# Point mutations in a minibinder against UPF0234 protein IMW88_02080

The target was the bacterial UPF0234 protein IMW88_02080.

Target sequence: MPSFDIVSRADLQLIDNAVNITRKEIANRFDFKDVPVELDLRKKEHLLVITTESEMKLNQIIDVLLSRTMRQGVDVKMYDLSKPVEPTGKLIRKTIPIRNGLSQEEAKKLVKYIKELGLKVQASVMDDMVRVSGKKIDDLQTVIQHCKKAPFDFALQFVNMKS

Starting minibinder sequence: MSPIQAFYRLQNALMHVYRTVRDPRELRRELRRLMRRFRRLRRRIEREIERLARDNSEESRERRRELYRVQREIDQLFRFAQREIRAQRRAQ

Modelled complex:
Amino acid sequence: MPSFDIVSRADLQLIDNAVNITRKEIANRFDFKDVPVELDLRKKEHLLVITTESEMKLNQIIDVLLSRTMRQGVDVKMYDLSKPVEPTGKLIRKTIPIRNGLSQEEAKKLVKYIKELGLKVQASVMDDMVRVSGKKIDDLQTVIQHCKKAPFDFALQFVNMKS
Amino acid sequence: MSPIQAFYRLQNALMHVYRTVRDPRELRRELRRLMRRFRRLRRRIEREIERLARDNSEESRERRRELYRVQREIDQLFRFAQREIRAQRRAQ
């Protein structure tokens, strides 16, 4: 039976590329001369930690990061920007979790949304992803197009298409 | 549609436009359209924050924090669109 999987997991190599380009661009800006900047991509922990001197500088670094991430083709919703800034000595730190799977709540929201489309498909939560199956590949493609437009607060990737 | 849902729909639209529109003039035009929509949404959110500020409940404070976060994300995407418009002009 035709099927595909909906996941929320970015290619960490693409994120690493974006982070490296961000470091280079920031290092070359005159307004960052003598400004401490650290971007620490902890791939195993799915975390990006940014340390700098002020919220103004932090916001400028994040602007570059989001631009470079989009240019890599990665949905910026893969970054969780909701955590508050923390002091660390004379500096500040922003910890940015990188999405690594759908939560149970997110997966259930996605299943409910797919069910409400009224298509002849089955959607089920499978650990940290959602599997969608159906008789017609066209129905699966319709699910994908609707999910791409839906106003979710999490990023989605569509993988493992099987006919 | 809530202001937060509207934000995520606009974010999706920006990603779509940026990835799929190849003509530089059309891309700049679409980015400017999105910037206007982001600005309108930002003002809508500001009014909601002002309304909620009249109530000092924990629910009101939590809602306001969420709305402030979304405003910061709007500003980030607005600046992204601005930078891309400038980059596309230079490429011509």
């Amino acid at each position: 039976m035709p099927s595909f999987d909906i996941v929320s997991r970015a290619d960490l190599q693409l994120i690493d590329n974006a982070v490296n380009i961000t470091r280079k661009e920031i290092a070359n800006r005159f307004d960052f001369k003598d400004v401490p900047v650290e971007l620490d991509l902890r791939k195993k922990e799915h975390l990006l930690v940014i340390t700098t001197e002020s919220e103004m500088k932090l916001n400028q670094i994040i602007d570059v990061l989001l631009s470079r991430t989009m240019r890599q083709g990665v949905d910026v919703k893969m970054y969780d920007l909701s955590k508050p800034v923390e002091p660390t000595g004379k500096l500040i730190r922003k910890t940015i979790p990188i999405r690594n799977g759908l939560s149970q709540e997110e997966a259930k929201k996605l299943v409910k949304y797919i069910k409400e489309l009224g298509l002849k498909v089955q959607a089920s939560v499978m650990d940290d992803m959602v599997r969608v199956s159906g008789k017609k590949i066209d129905d699966l493609q319709t699910v994908i197009q609707h999910c791409k437009k839906a106003p979710f607060d999490f990023a989605l990737q569509f993988v493992n298409m099987k006919s | 549609m809530s202001p937060i849902q509207a934000f995520y729909r606009l974010q999706n639209a920006l990603m779509h436009v940026y990835r799929t529109v190849r003509d530089p003039r059309e891309l700049r035009r679409e980015l400017r359209r999105l910037m206007r929509r982001f600005r309108r949404l930002r003002r809508r959110i500001e009014r909601e924050i002002e309304r909620l500020a009249r109530d000092n409940s924990e629910e009101s404070r939590e809602r306001r924090r969420e709305l402030y976060r979304v405003q910061r994300e709007i500003d980030q995407l607005f600046r992204f669109a601005q930078r891309e418009i400038r980059a596309q002009r230079r490429a011509q």

All structures and effects on binding were predicted by computation, and none was measured.

## 1. Met15 to Gln

Met15, in the binder's first helix, lay against target Met70 and was mutated to glutamine. Predicted binding improved, and this design became the incumbent. Gln15 kept the Met70 contact and formed hydrogen bonds to target Asp75 and the backbone of Val76. Its amide probably satisfied polar groups that methionine, although similar in length, could not.

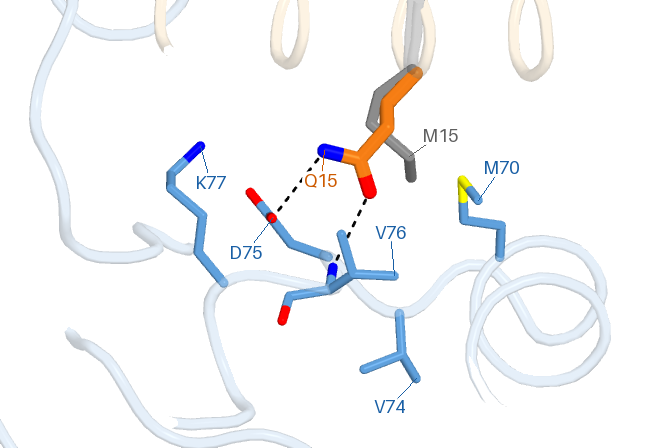
Met15 to Gln, with the old side chain in gray, the new one in orange, and target Met70, Val74, Asp75, Val76 and Lys77 in blue. In every panel, a dashed line is a polar contact in that particular model; only those that persist from model to model count as bonds in the text.

## 2. Arg79 to Lys

Lysine replaced Arg79 of the binder's third helix, which formed a salt bridge with target Asp63. The modelled interaction became much weaker, and no reliable bound arrangement emerged. Since the charge was conserved, the site may have depended on arginine's longer reach or its broad guanidinium group.

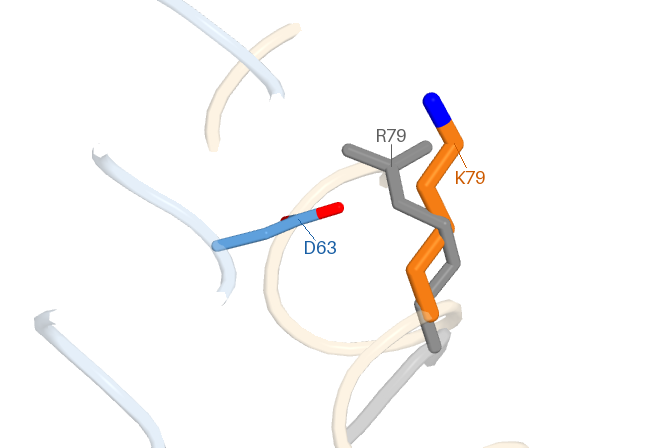
Arg79 to Lys beside target Asp63.

## 3. Gln11 to Ala

Binder Gln11, which rested against target Val76 and Lys77 from the first helix, was shortened to alanine. Predicted binding was greatly reduced, leaving the binder's placement uncertain. A methyl group was presumably too small to cover the surface that glutamine had reached.

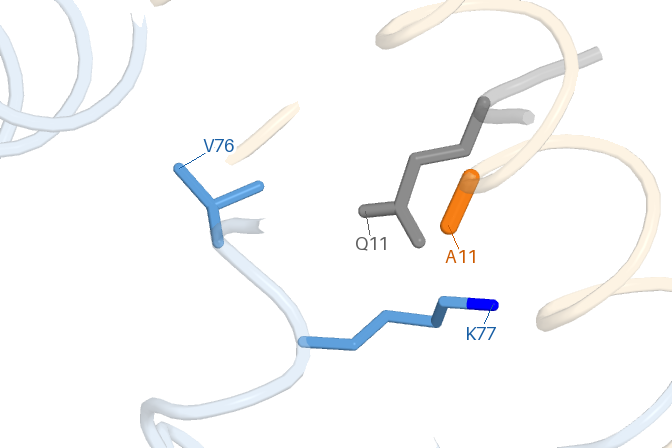
Gln11 to Ala with target Val76 and Lys77.

## 4. Gln11 to Glu

The same glutamine was mutated to glutamate, placing a negative charge beside target Val76 and Lys77. The modelled interaction was far weaker than the incumbent's, with no well-defined complex. Similar size and a possible salt bridge did not suffice. Taken with the alanine result, this suggested a need for the neutral amide, perhaps because a carboxylate is costlier to remove from water.

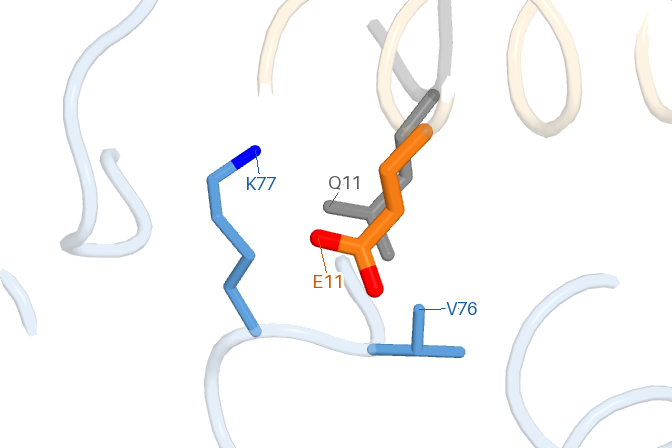
Gln11 to Glu with target Val76 and Lys77.

## 5. Gln5 to Tyr

Near the start of the binder's first helix, Gln5 touched Pro151 in a target loop and was exchanged for tyrosine. Predicted binding fell sharply, and the new contacts could not be assigned. Aromatic rings often stack well on proline, but here the ring may have been too bulky.

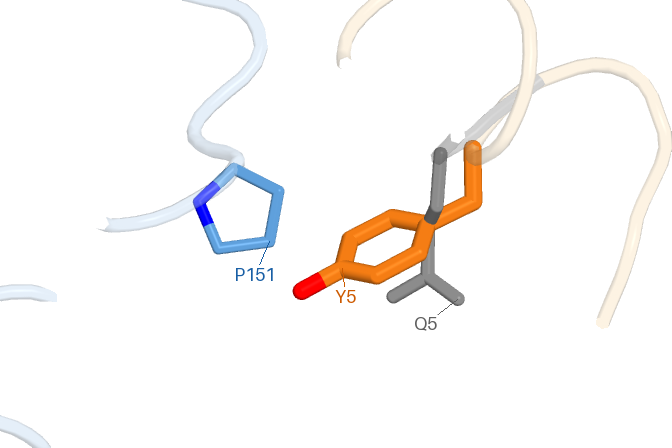
Gln5 to Tyr next to target Pro151.

## 6. Tyr8 to Trp

Tryptophan was substituted for binder Tyr8, a first-helix residue that contacted target Lys77, Pro151, Phe152 and Asp153. The result was a much weaker modelled interaction, without a dependable binding geometry. The larger indole possibly failed to fit a site that accommodated tyrosine.

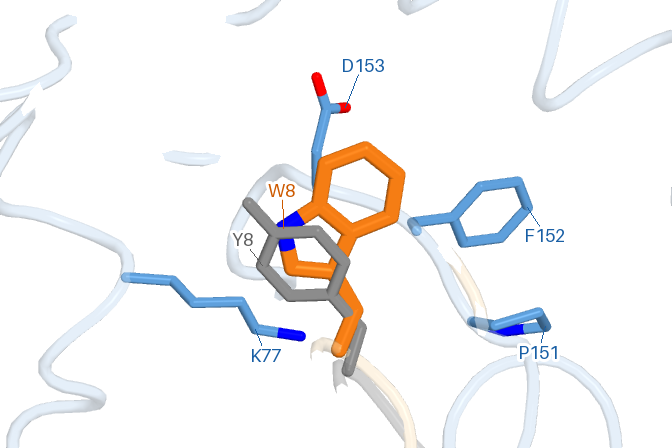
Tyr8 to Trp among target Lys77, Pro151, Phe152 and Asp153.

## 7. Arg69 to Lys

Arg69, in the binder's third helix, touched target Ser82 and was mutated to lysine. Predicted binding was severely reduced, and the binder could not be positioned with confidence. The modest original contact did not explain so large an effect.

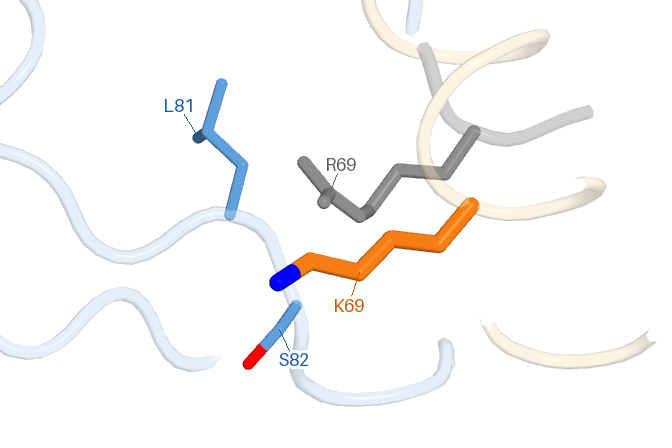
Arg69 to Lys near target Leu81 and Ser82.

## 8. Gln15 to Lys

The incumbent's Gln15, which contacted target Met70 and hydrogen-bonded to Asp75 and the Val76 backbone, was changed to lysine. The modelled interaction weakened greatly, and no convincing complex was obtained. Lysine could in principle pair with Asp75, but its amine probably could not reproduce the amide's hydrogen-bond geometry, and nearby target Lys77 may have repelled it.

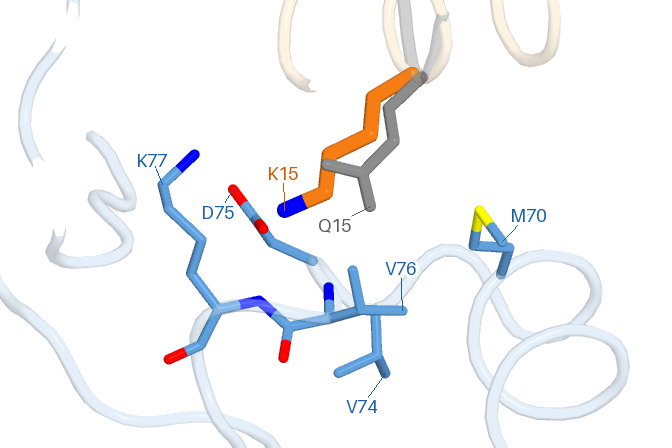
Gln15 to Lys, superimposed on the earlier design's pose, with target Met70, Val74, Asp75, Val76 and Lys77.

## 9. Tyr18 to Phe

Tyr18, in the binder's first helix, leaned on Met70 and Arg71 of a target helix, and mutation to phenylalanine removed its hydroxyl. Predicted binding improved, giving a new incumbent with both Gln15 and Phe18. The ring kept the same partners. Tyrosine's hydrogen bond to Arg71 in the starting design had already disappeared, so the mutation may have removed a polar group that no longer had a partner.

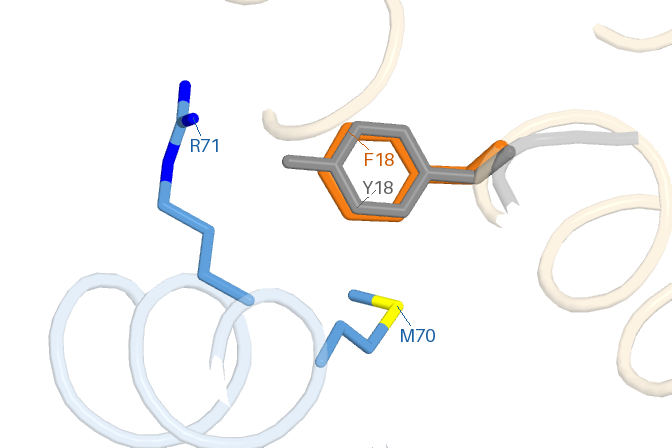
Tyr18 to Phe against target Met70 and Arg71.

## 10. Phe80 to Ile

Isoleucine replaced Phe80, which met target Ser67 and Met70 from the binder's third helix. The modelled interaction became much stronger, and the mutation joined the earlier two in the incumbent.

Ile80 sat against target Asp63, Leu66 and Ser67. Elsewhere, binder Leu14 reached target Met70 and binder Gln11 gained a hydrogen bond to target Lys77. Binder Arg69 left target Ser82, while binder Arg83 approached the similarly charged target Arg29. These scattered changes suggested that the smaller, branched side chain let the binder settle into a better overall fit.

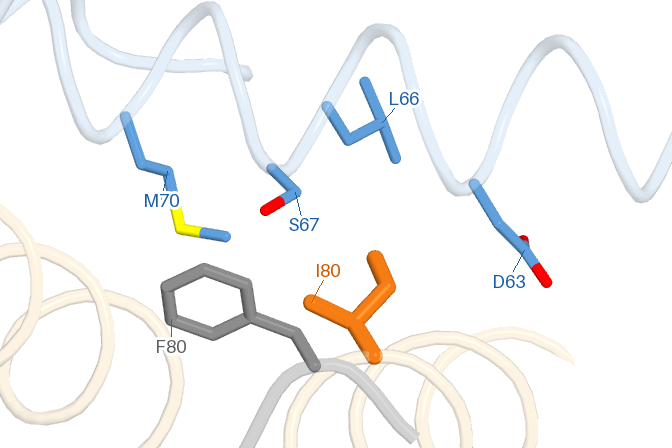
Phe80 to Ile with target Asp63, Leu66, Ser67 and Met70.

## 11. Arg83 to Asp

Arg83 of the binder's third helix, now close to target Arg29, was reversed in charge by mutation to aspartate. Predicted binding was essentially unchanged, so the incumbent was retained. Asp83 made no persistent contact with the target. Any repulsion it relieved was probably minor, and it may have been too short to form a salt bridge.

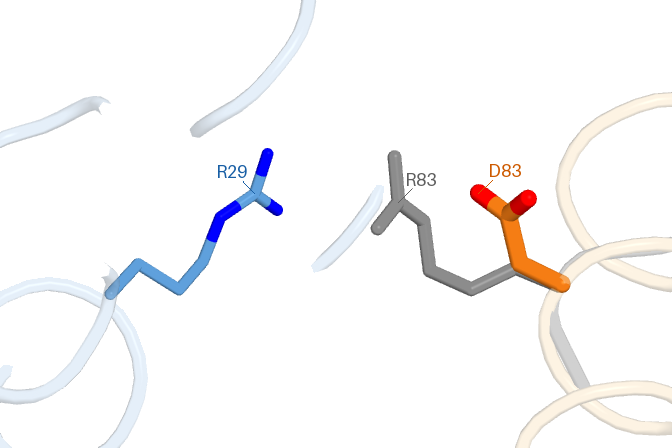
Arg83 to Asp with target Arg29.

## 12. Phe18 to Ile

Binder Phe18, lying on target Met70 and Arg71, was mutated to isoleucine. The modelled interaction stayed about as strong, and the mutation was not carried forward. Ile18 kept the same partners, implying that an aromatic ring was dispensable. Binder Ile80 also reached target Met70, Arg83 formed a salt bridge with target Glu25, and Glu84 hydrogen-bonded to target Ser67, all without evident net benefit.

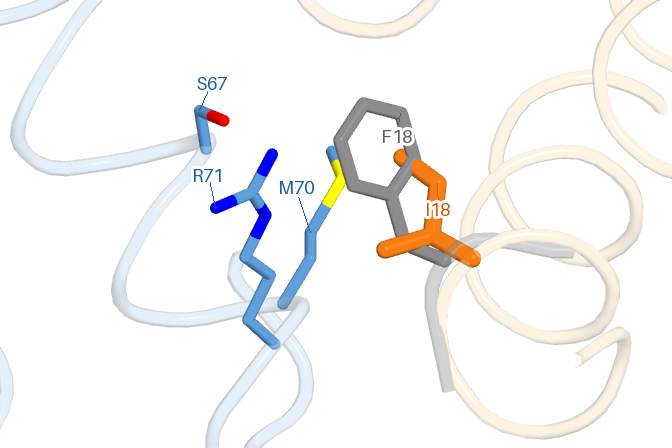
Phe18 to Ile with target Ser67, Met70 and Arg71.

## 13. Arg83 to Asn

Neutral asparagine replaced binder Arg83 near target Arg29. This left predicted binding much the same, and the incumbent stood. Like aspartate, Asn83 found no stable partner on the target, supporting the inference that this position contributed little.

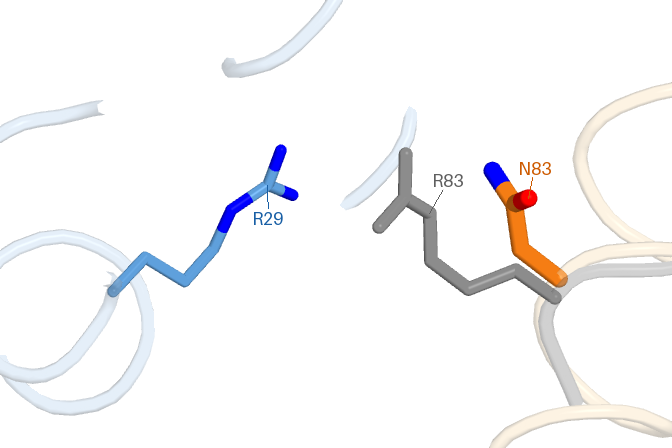
Arg83 to Asn with target Arg29.

## 14. Phe18 to Asn

Asparagine was next placed at binder position 18, where phenylalanine contacted target Met70 and Arg71. A large reduction in predicted binding followed, and the docking became uncertain. As tyrosine, phenylalanine and isoleucine had all been accommodated, asparagine was probably too small and polar to cover the methionine and the aliphatic part of the arginine.

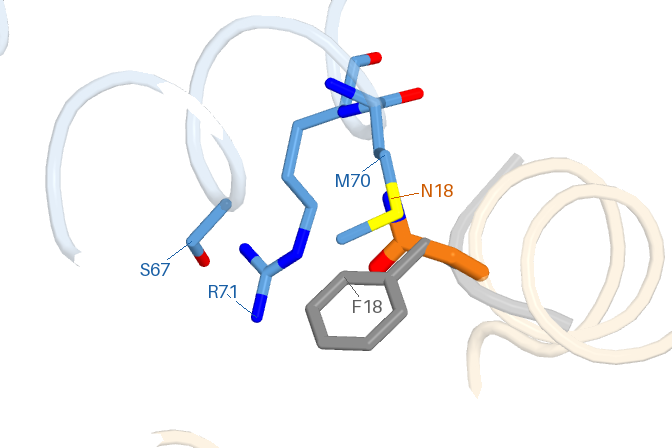
Phe18 to Asn, superimposed on the earlier design's pose, with target Ser67, Met70 and Arg71.

## 15. Gln76 to Leu

Gln76, in the binder's third helix, adjoined target Leu66 and was mutated to leucine. The modelled interaction became far weaker, although Leu76 still touched Leu66. Binder Gln11 lost its hydrogen bond to target Lys77, while the backbone of binder Val21 gained one to target Arg71 and binder Arg83 paired with target Glu25. Leucine may have shifted the binder unfavorably, but the contacts did not clearly account for the size of the loss.

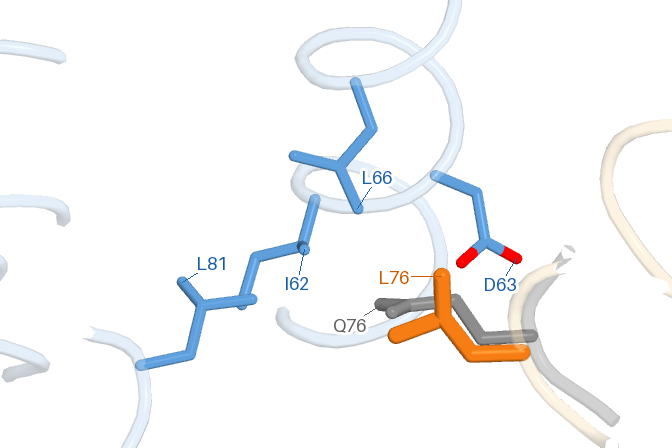
Gln76 to Leu with target Ile62, Asp63, Leu66 and Leu81.

## The final design and the target's preferences

Design 10 was the best overall, combining Met15 to Gln, Tyr18 to Phe and Phe80 to Ile. Its interface was modelled with confidence, and its predicted binding was greatly improved over the starting design.

Final sequence: MSPIQAFYRLQNALQHVFRTVRDPRELRRELRRLMRRFRRLRRRIEREIERLARDNSEESRERRRELYRVQREIDQLFRIAQREIRAQRRAQ

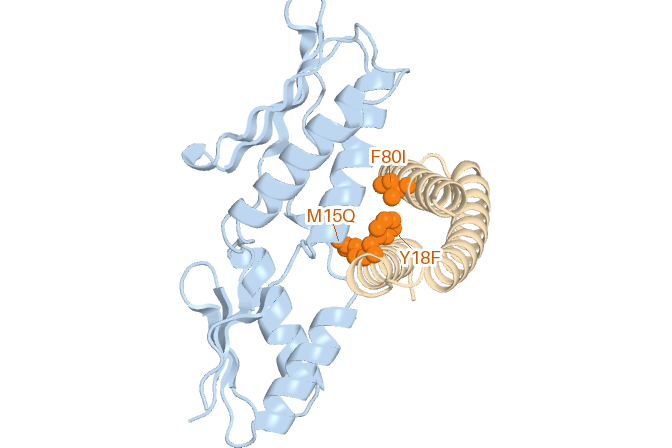
The final complex, with the target in pale blue, the binder in pale orange and the side chains that differ from the start as orange spheres.

The binder's first and third helices carried the interface. On the first, the predictions favored neutral amides facing the target's Asp75 to Lys77 segment, namely Gln11 and Gln15, together with Gln5 and Tyr8 against the target loop around Pro151. They also favored a sizeable nonpolar residue, Phe or Ile, at binder position 18 over target Met70 and Arg71.

On the third helix, the predictions preferred Ile80 against the target helix bearing Leu66 and Ser67, Gln76 beside target Leu66, and Arg79 paired with target Asp63. Binder position 83 tolerated positive, negative and neutral residues. The hydrogen bonds of binder Arg9 and Asn12, and the salt bridge from Glu84 to target Arg71, were present but were never tested by mutation.

The binder changes that the predictions disfavored were truncation or negative charge at position 11, lysine at 15, larger aromatic side chains at 5 and 8, a small polar residue at 18, and leucine at 76. Even the conservative exchange of arginine for lysine, tried at positions 69 and 79 before Ile80 was introduced, greatly reduced predicted binding.